# Side-chain substitutions in a minibinder against a Legionella protein

A phenylalanine in a loop near the target's C-terminus offered a hydrophobic resting place in a site otherwise rich in lysine and arginine. The target was a putative ATP-dependent zinc protease domain-containing protein from Legionella, and its partner was a 75-residue minibinder. All structures and binding effects described here were computed, not measured.

Target sequence: MSLRSFLIVVSSLFLGCSMAANQKIIYGYVEKATLVDKNMILSAKLDTGAKSASLSAVDIHEIEEDGKAYLRFKVPGKEGEVEFTCEYVGKVKIKVRAGEHLSLQHHVEPIKRPVVKIDIKIGDKIRTIPVNLTNRKRFNYPLLLGRDAIIAFDGLIDPQHAFLIKTEKVEKK

Starting binder: ENPNNYNEPQIDEEGRIYRYEYLEPEEELSLYQTPEERRIEEEFIAFAEELSDAGILAPTPEARRMFEARRRAAQ

Predicted starting complex, target first:
């Protein structure tokens, strides 16, 4: 292979890789995520098996302001509950797979979760993410970020590591 | 056994658009988790955060072994 042919092949491969993986950030399967409006830090699972995102919330109620619907809710955290007001954008109805394939003594009704838009920061990136709201006390993560959110953050997930992204640390000399 | 309209929007009684989604795999698994198992997993996640804050980057299987050793020593 001549030097010119080698450079052409290498350049083509680099451009292809660049277009496919350019500007991607490798995240751990768990990261610190900040709910920007209240500077609230949560552990977030970055879950490629999920499509959408879910945020832990209690005391959810609807308010209307200037003809627009909002939800007011509290997010449980390590230092207590923090109140948010976010734009109400829709609902999801959640089905449990076991209830579709098993002869249960009682039918399992779909769980309704409202959806809001909320600003989330991971590292130095901020994105507005639609999240469904539910009490996540029964679950291991207060925040779940699925494929749509991972794509919005330009992310690739390293399943072997947690907390790869340093949330901050500036020391000047 | 035919899946419902998971990608088709629907209208609720309030006129809002909604769609069906499956419970996420991690959430389905939590249905079988005891409160003690959940607490232990939350402690592991906190331990993994401590490692990262201290500049220790350990693959998850190693971090779990370190966590288990720490728990055993505390008994």
């Amino acid at each position: 292979m001549s030097l010119r042919s080698f450079l052409i092949v290498v350049s083509s491969l680099f451009l292809g890789c660049s277009m496919a993986a350019n500007q991607k950030i490798i995240y751990g399967y768990v990261e610190k995520a900040t709910l920007v409006d209240k500077n609230m830090i949560l552990s977030a699972k970055l879950d490629t098996g999920a499509k959408s995102a879910s945020l832990s919330a209690v005391d959810i109620h609807e308010i209307e302001e200037d003809g627009k619907a909002y939800l007011r809710f509290k997010v449980p955290g390590k230092e207590g509950e923090v109140e948010f007001t976010c734009e109400y954008v829709g609902k999801v109805k959640i089905k449990v797979r076991a209830g579709e394939h098993l002869s249960l003594q009682h039918h399992v009704e779909p769980i309704k979760r409202p959806v809001v838009k909320i600003d989330i920061k991971i590292g130095d990136k901020i994105r507005t993410i639609p999240v469904n709201l539910t009490n996540r006390k029964r679950f291991n993560y207060p925040l779940l970020l699925g494929r749509d959110a991972i794509i919005a953050f330009d992310g690739l997930i390293d399943p072997q590591h947690a907390f790869l992204i340093k949330t901050e640390k500036v020391e000047k000399k | 056994e035919n899946p419902n309209n998971y990608n088709e929007p629907q209208i609720d009684e309030e006129g809002r658009i909604y769609r069906y989604e499956y419970l996420e795999p991690e959430e389905e698994l939590s249905l079988y988790q005891t409160p003690e198992e959940r607490r232990i997993e939350e402690e592991f996640i906190a331990f993994a955060e401590e490692l990262s804050d201290a500049g220790i980057l350990a693959p998850t299987p190693e971090a779990r072994r370190m966590f288990e050793a720490r728990r055993r020593a505390a008994q």

In the starting model, the binder's second strand paired with target K91 to K95, its first helix met target R136 and F139, and its second helix covered that phenylalanine, target F163. Residues belong to the binder unless marked as the target's. Each design was built on, and compared with, the best design so far, and only substitutions that improved the ranking were kept.

## Design 1: Q33M

Q33M left predicted affinity about the same. In the loop after the first helix, glutamine had hydrogen-bonded to target N140, whereas methionine simply rested against it. T60 also lost its hydrogen bond to target Y29.

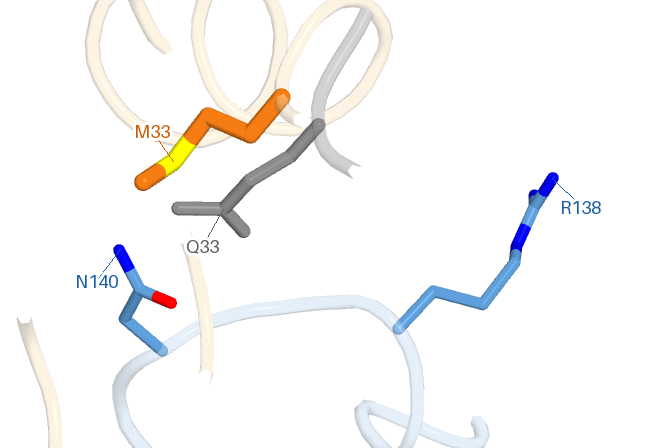
Q33M near target R138 and N140, with the old side chain gray, the new one orange and target residues blue. Each close-up shows one of several predicted models, with close polar atoms joined by dashes; only those that persist from model to model count as bonds in the text.

## Design 2: E27D and S52H

Together, E27D and S52H made no appreciable difference to the ranking. The shorter acid in the first helix kept its salt bridge to target R136 but lost target R113. In the second helix, histidine preserved the contacts with target F163 and exchanged hydrogen bonding to target K166 for the backbone of target I165. Gains and losses may have balanced.

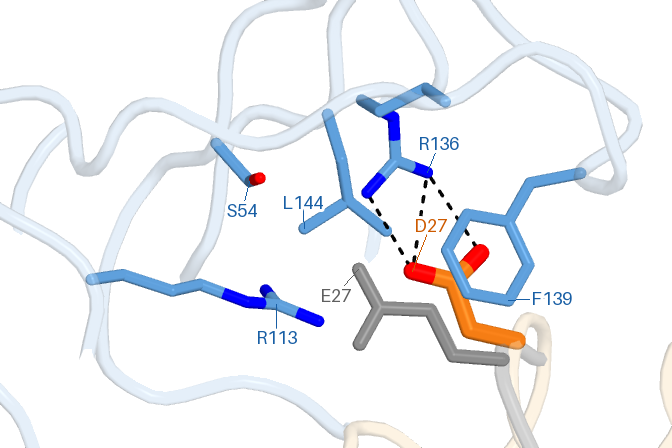
E27D among target S54, R113, R136, F139 and L144.

## Design 3: P59L

The predicted effect of P59L was neutral. This loop proline had only grazed target Q160 and H161, and leucine settled against both. Hydrogen bonds lost from L23 to target R97 and from T60 to target Y29 may have offset the added packing.

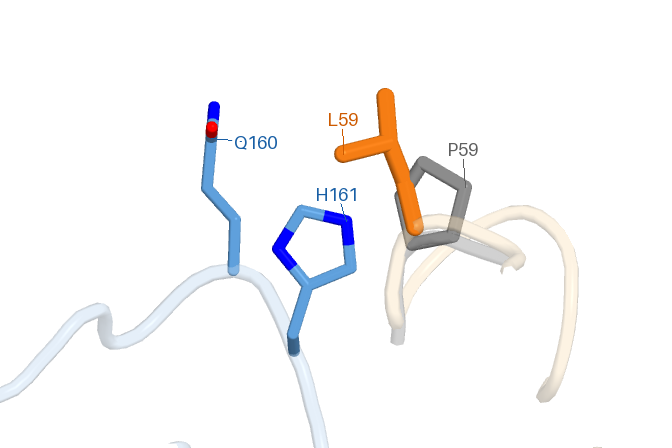
P59L beside target Q160 and H161.

## Design 4: N7G and Y32R

N7G with Y32R came out ahead in the prediction, and both were carried forward. Neither loop position 7 nor first-helix position 32 made lasting contact with the target, before or after. Nearby, S30 gained a hydrogen bond to target N140 and L31 met target F139, while T60 lost its bond to target Y29. The benefit may have been indirect, and neither substitution could be credited alone.

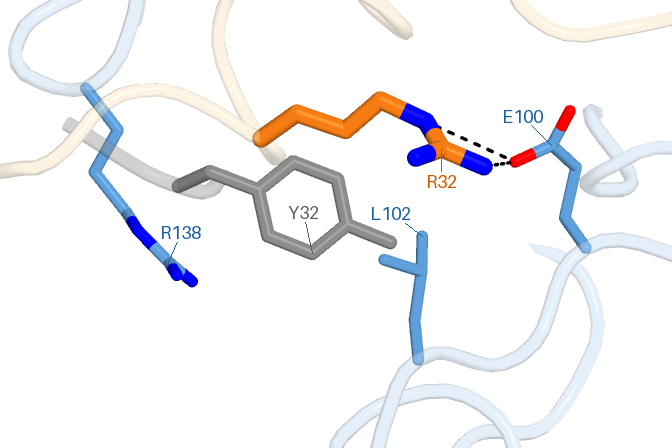
Y32R with target E100, L102 and R138.

## Design 5: E49Q

Predicted affinity decreased sharply with E49Q. Glutamine still lay against target K32 and F163 from the second helix, but the salt bridge to that lysine disappeared, as did the one from D53. Since the shape hardly changed, negative charge was probably what mattered.

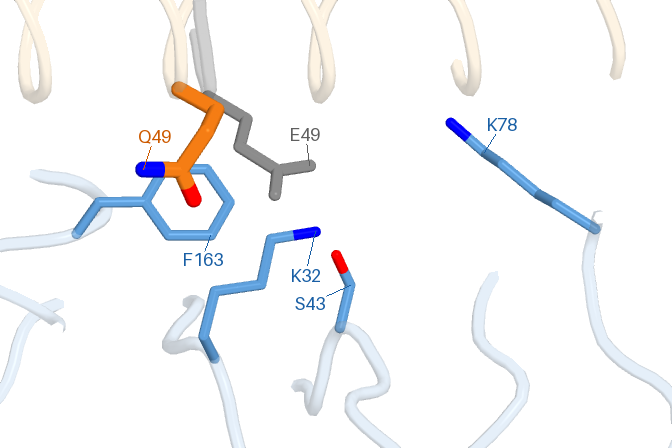
E49Q among target K32, S43, K78 and F163.

## Design 6: R19P

R19P ranked worse. Backbone hydrogen bonds from this second-strand position to target K91 and K93 vanished, along with salt bridges from D12 to target K91 and R16 to target E62. Proline lacks an amide hydrogen and probably disrupted the strand pairing.

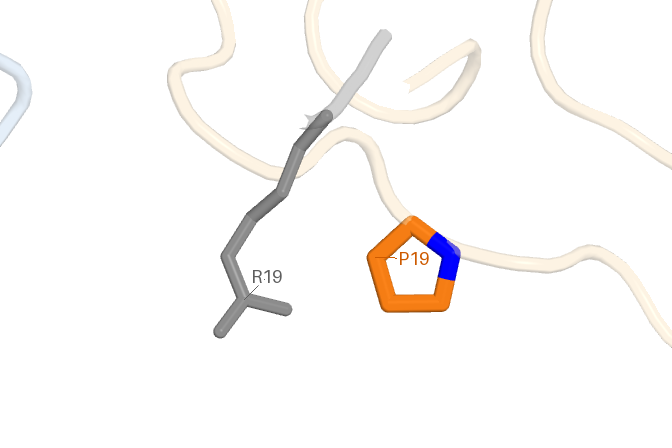
R19P, with the old binder laid onto the new pose and no target residue close enough to draw.

## Design 7: Y20L and L57F

The pair Y20L and L57F was computed to be unfavorable. Leucine kept the strand's contact with target K93, while phenylalanine at loop position 57 touched target Q160 and H161 instead of target H161 and L164. Elsewhere, E27 lost its salt bridge to target R113, and E24 gained one to target K45 but approached the like-charged target D47. The cost could not be assigned to either substitution.

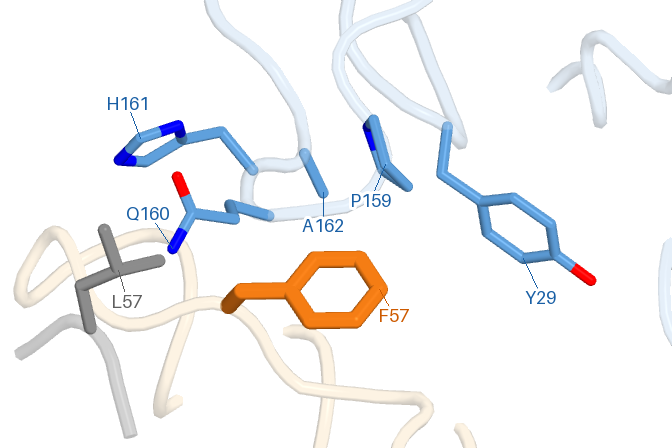
L57F near target Y29, Q160 and H161, with the old binder laid onto the new pose.

## Design 8: I17E

I17E came out behind in the prediction. This strand residue kept its backbone hydrogen bond to target K91, so the contacts did not explain the result. Glutamate may have supported the strand less well than isoleucine.

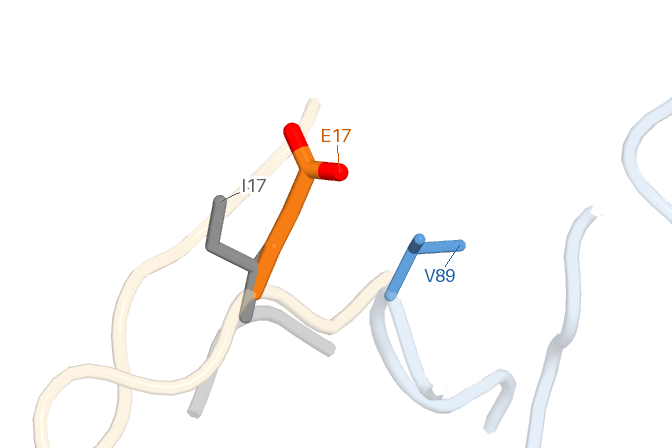
I17E beside target V89.

## Design 9: I17V and L57R

Combining I17V with L57R had a negative predicted effect. Valine preserved the backbone bond to target K91, while the loop arginine stayed against target L164 but left target H161. Hydrogen bonding to target N140 shifted from S30 and Q33 to R38, and I45 lost touch with target V30. Either substitution could have been responsible.

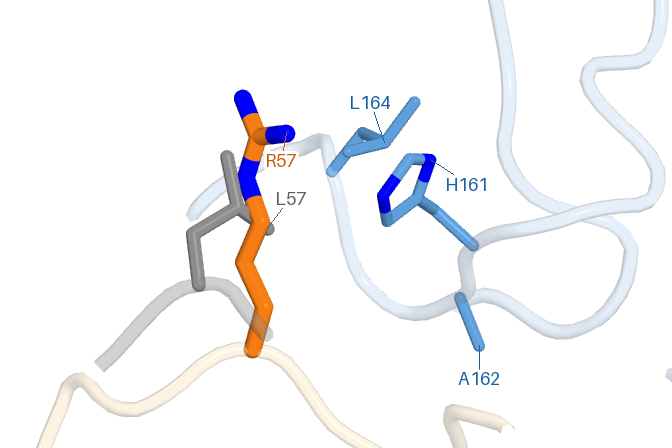
L57R near target H161, A162 and L164.

## Design 10: R19E and S52Q

With R19E and S52Q, the design ranked far worse. R19 had paired with the target strand, and binder S52 had hydrogen-bonded to target F163 and K166. The new binder could not be placed reliably, leaving its contacts and each substitution's role uncertain.

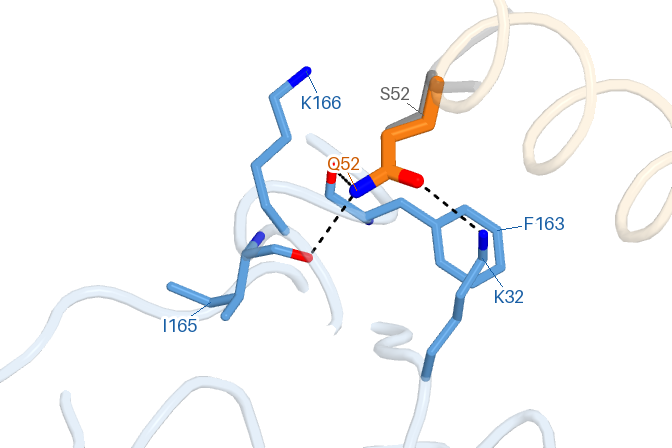
S52Q with target K32, F163, I165 and K166.

## Design 11: E27G and E49R

E27G plus E49R was computed to be strongly unfavorable. The acids had formed salt bridges, E27 to target R113 and R136 and E49 to target K32, and without them no trustworthy arrangement emerged. Charge reversal at position 49 was a plausible cause, given E49Q, but glycine could also have loosened the first helix.

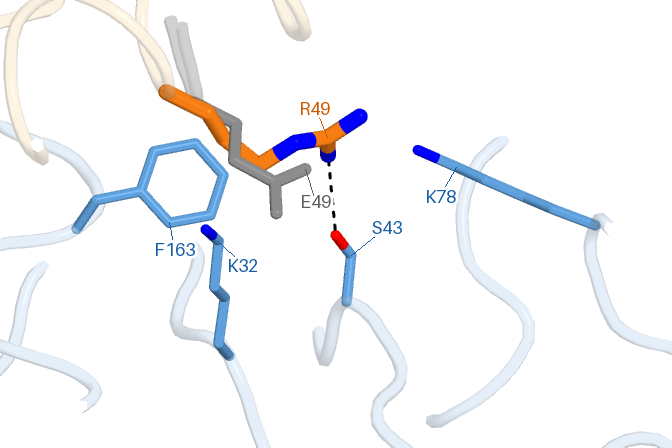
E49R with target K32, S43, K78 and F163.

## Design 12: E42R

Predicted affinity increased with E42R, which joined the best design so far. Glutamate in the second helix had only skimmed target F139 and N140, whereas arginine hydrogen-bonded to the backbone of target K137 and F139. Even a basic loop offers carbonyl oxygens, which probably suited a long hydrogen-bond donor.

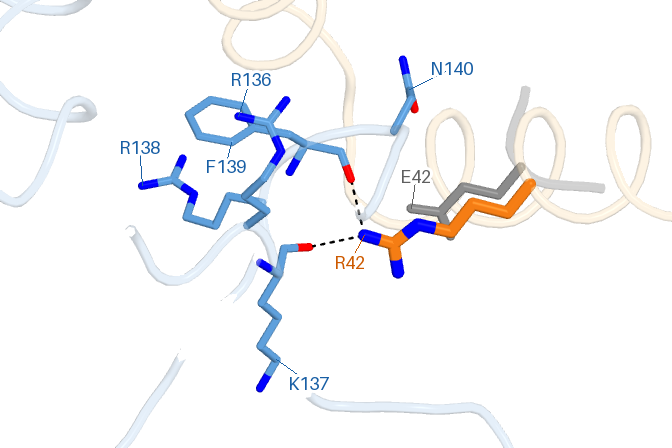
E42R beside the target loop from R136 to N140.

## Design 13: R38D

R38D fell far behind in the prediction. Arginine in the second helix had lain against target R138 and F139 despite the like charge, while aspartate scarcely reached the loop. E26 and S30 also lost their hydrogen bonds to target N140. Reach and packing apparently mattered more than opposite charge.

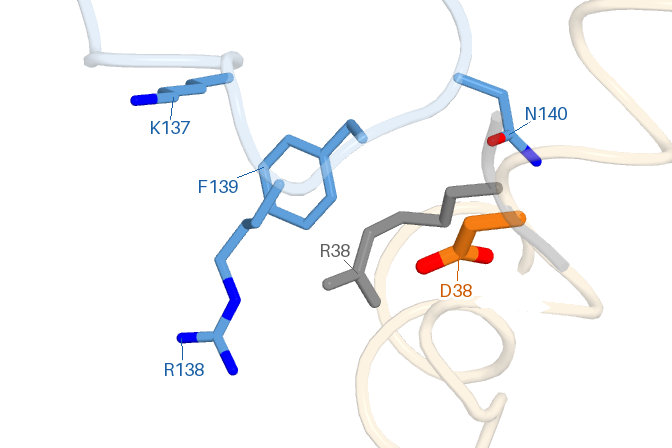
R38D near target K137, R138, F139 and N140.

## Design 14: Y20L and E21D

Y20L and E21D together decreased predicted affinity. Position 21 retained its backbone pairing and its hydrogen bond to target S52, but the shorter acid lost target V92, and leucine lost target K95. Thinner packing along the strand was a possible cause, although neither substitution was tested alone.

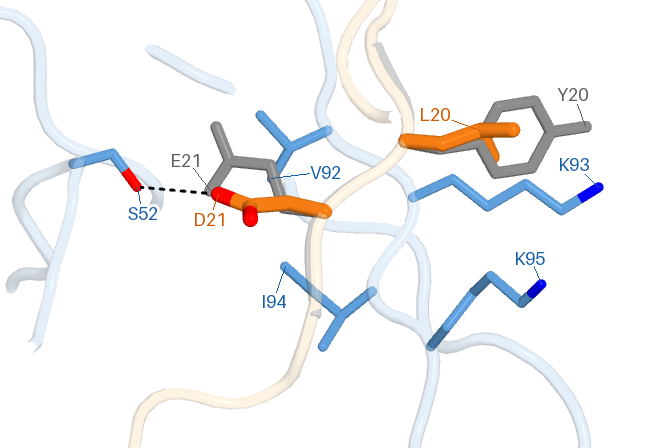
E21D and Y20L with target S52, V92, K93, I94 and K95.

## Design 15: Y18T and Y22E

The predicted effect of Y18T with Y22E was strongly negative. Threonine still touched target K91 and K93, while glutamate traded tyrosine's packing against target K95 and R97 for a salt bridge to the latter. Aromatic rings on this strand may suit the long stems of basic side chains, but the two effects were not separated.

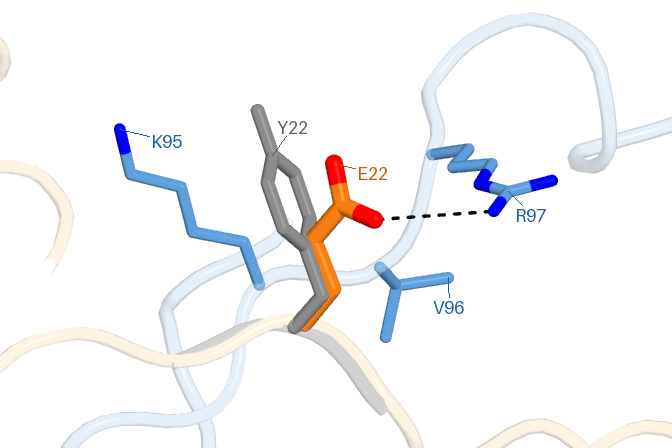
Y22E beside target K95, V96 and R97.

## Design 16: E24A

E24A ranked better and was kept. Alanine in this loop stayed against target L144, P25 took over the contact with target A50, and E26 gained a hydrogen bond from its backbone to target D47. Trimming an acid near that aspartate may have let the first helix settle more closely.

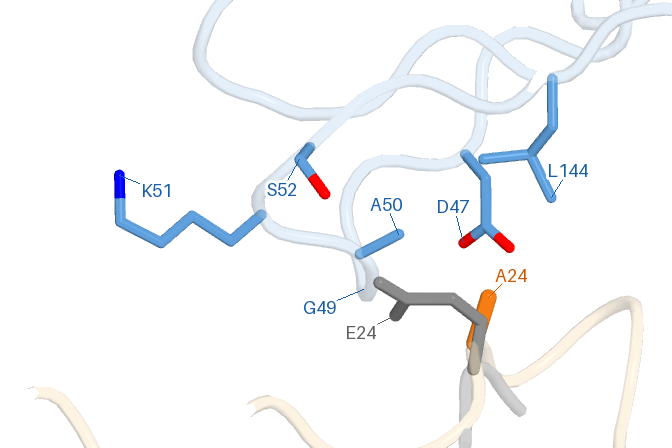
E24A among target D47, G49, A50 and L144.

## Design 17: E21F

E21F was computed to be unfavorable. Phenylalanine kept the strand pairing and touched target K51, S52 and V92, but lost glutamate's hydrogen bond to target S52. I45 also left target V30. Added bulk apparently did not compensate for the lost polar contact.

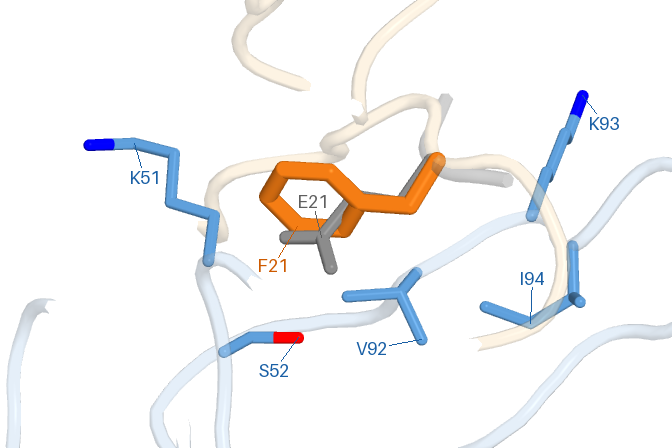
E21F near target K51, S52 and V92.

## The final design

The best design overall carried N7G, E24A, Y32R and E42R. It ranked far better than the start, and its interface was predicted with confidence.

Final binder: ENPNNYGEPQIDEEGRIYRYEYLAPEEELSLRQTPEERRIEREFIAFAEELSDAGILAPTPEARRMFEARRRAAQ

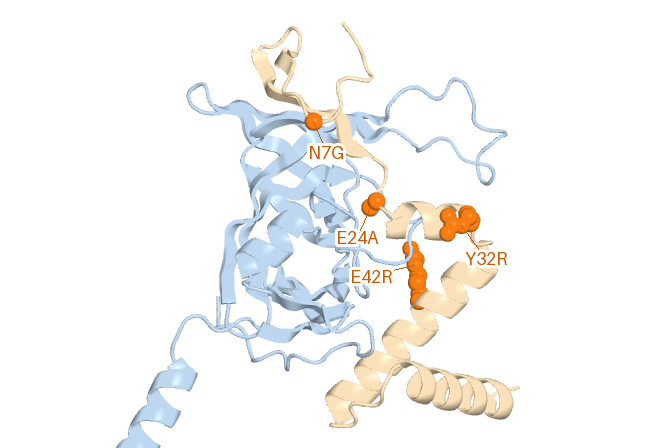
The final complex, with the target pale blue, the binder pale orange and side chains that differ from the start as orange spheres.

## What this target wants from a binder

The predictions favored an unbroken backbone pairing from binder positions 17 to 23 along target K91 to K95. The preferred strand had isoleucine at 17 and a long hydrogen-bond acceptor, glutamate, at 21. It also carried tyrosines at 18, 20 and 22, though these were only changed in paired substitutions. Just beyond the strand, a small side chain was preferred at 24.

In the helices, the predictions favored an acid at 49 facing target K32, and long arginines at 38 and 42 reaching the backbone of target K137 to F139. The final model also placed acids at 26 to 28 against basic target residues, and hydrophobic I45 and A48 against target F163, although their individual contributions were not isolated.

The predictions argued against proline at 19, glutamate at 17, phenylalanine at 21, aspartate at 38 and loss of charge at 49. On this basic surface, negative charge appeared to help only where it was well placed, and was no general replacement for packing or backbone hydrogen bonds.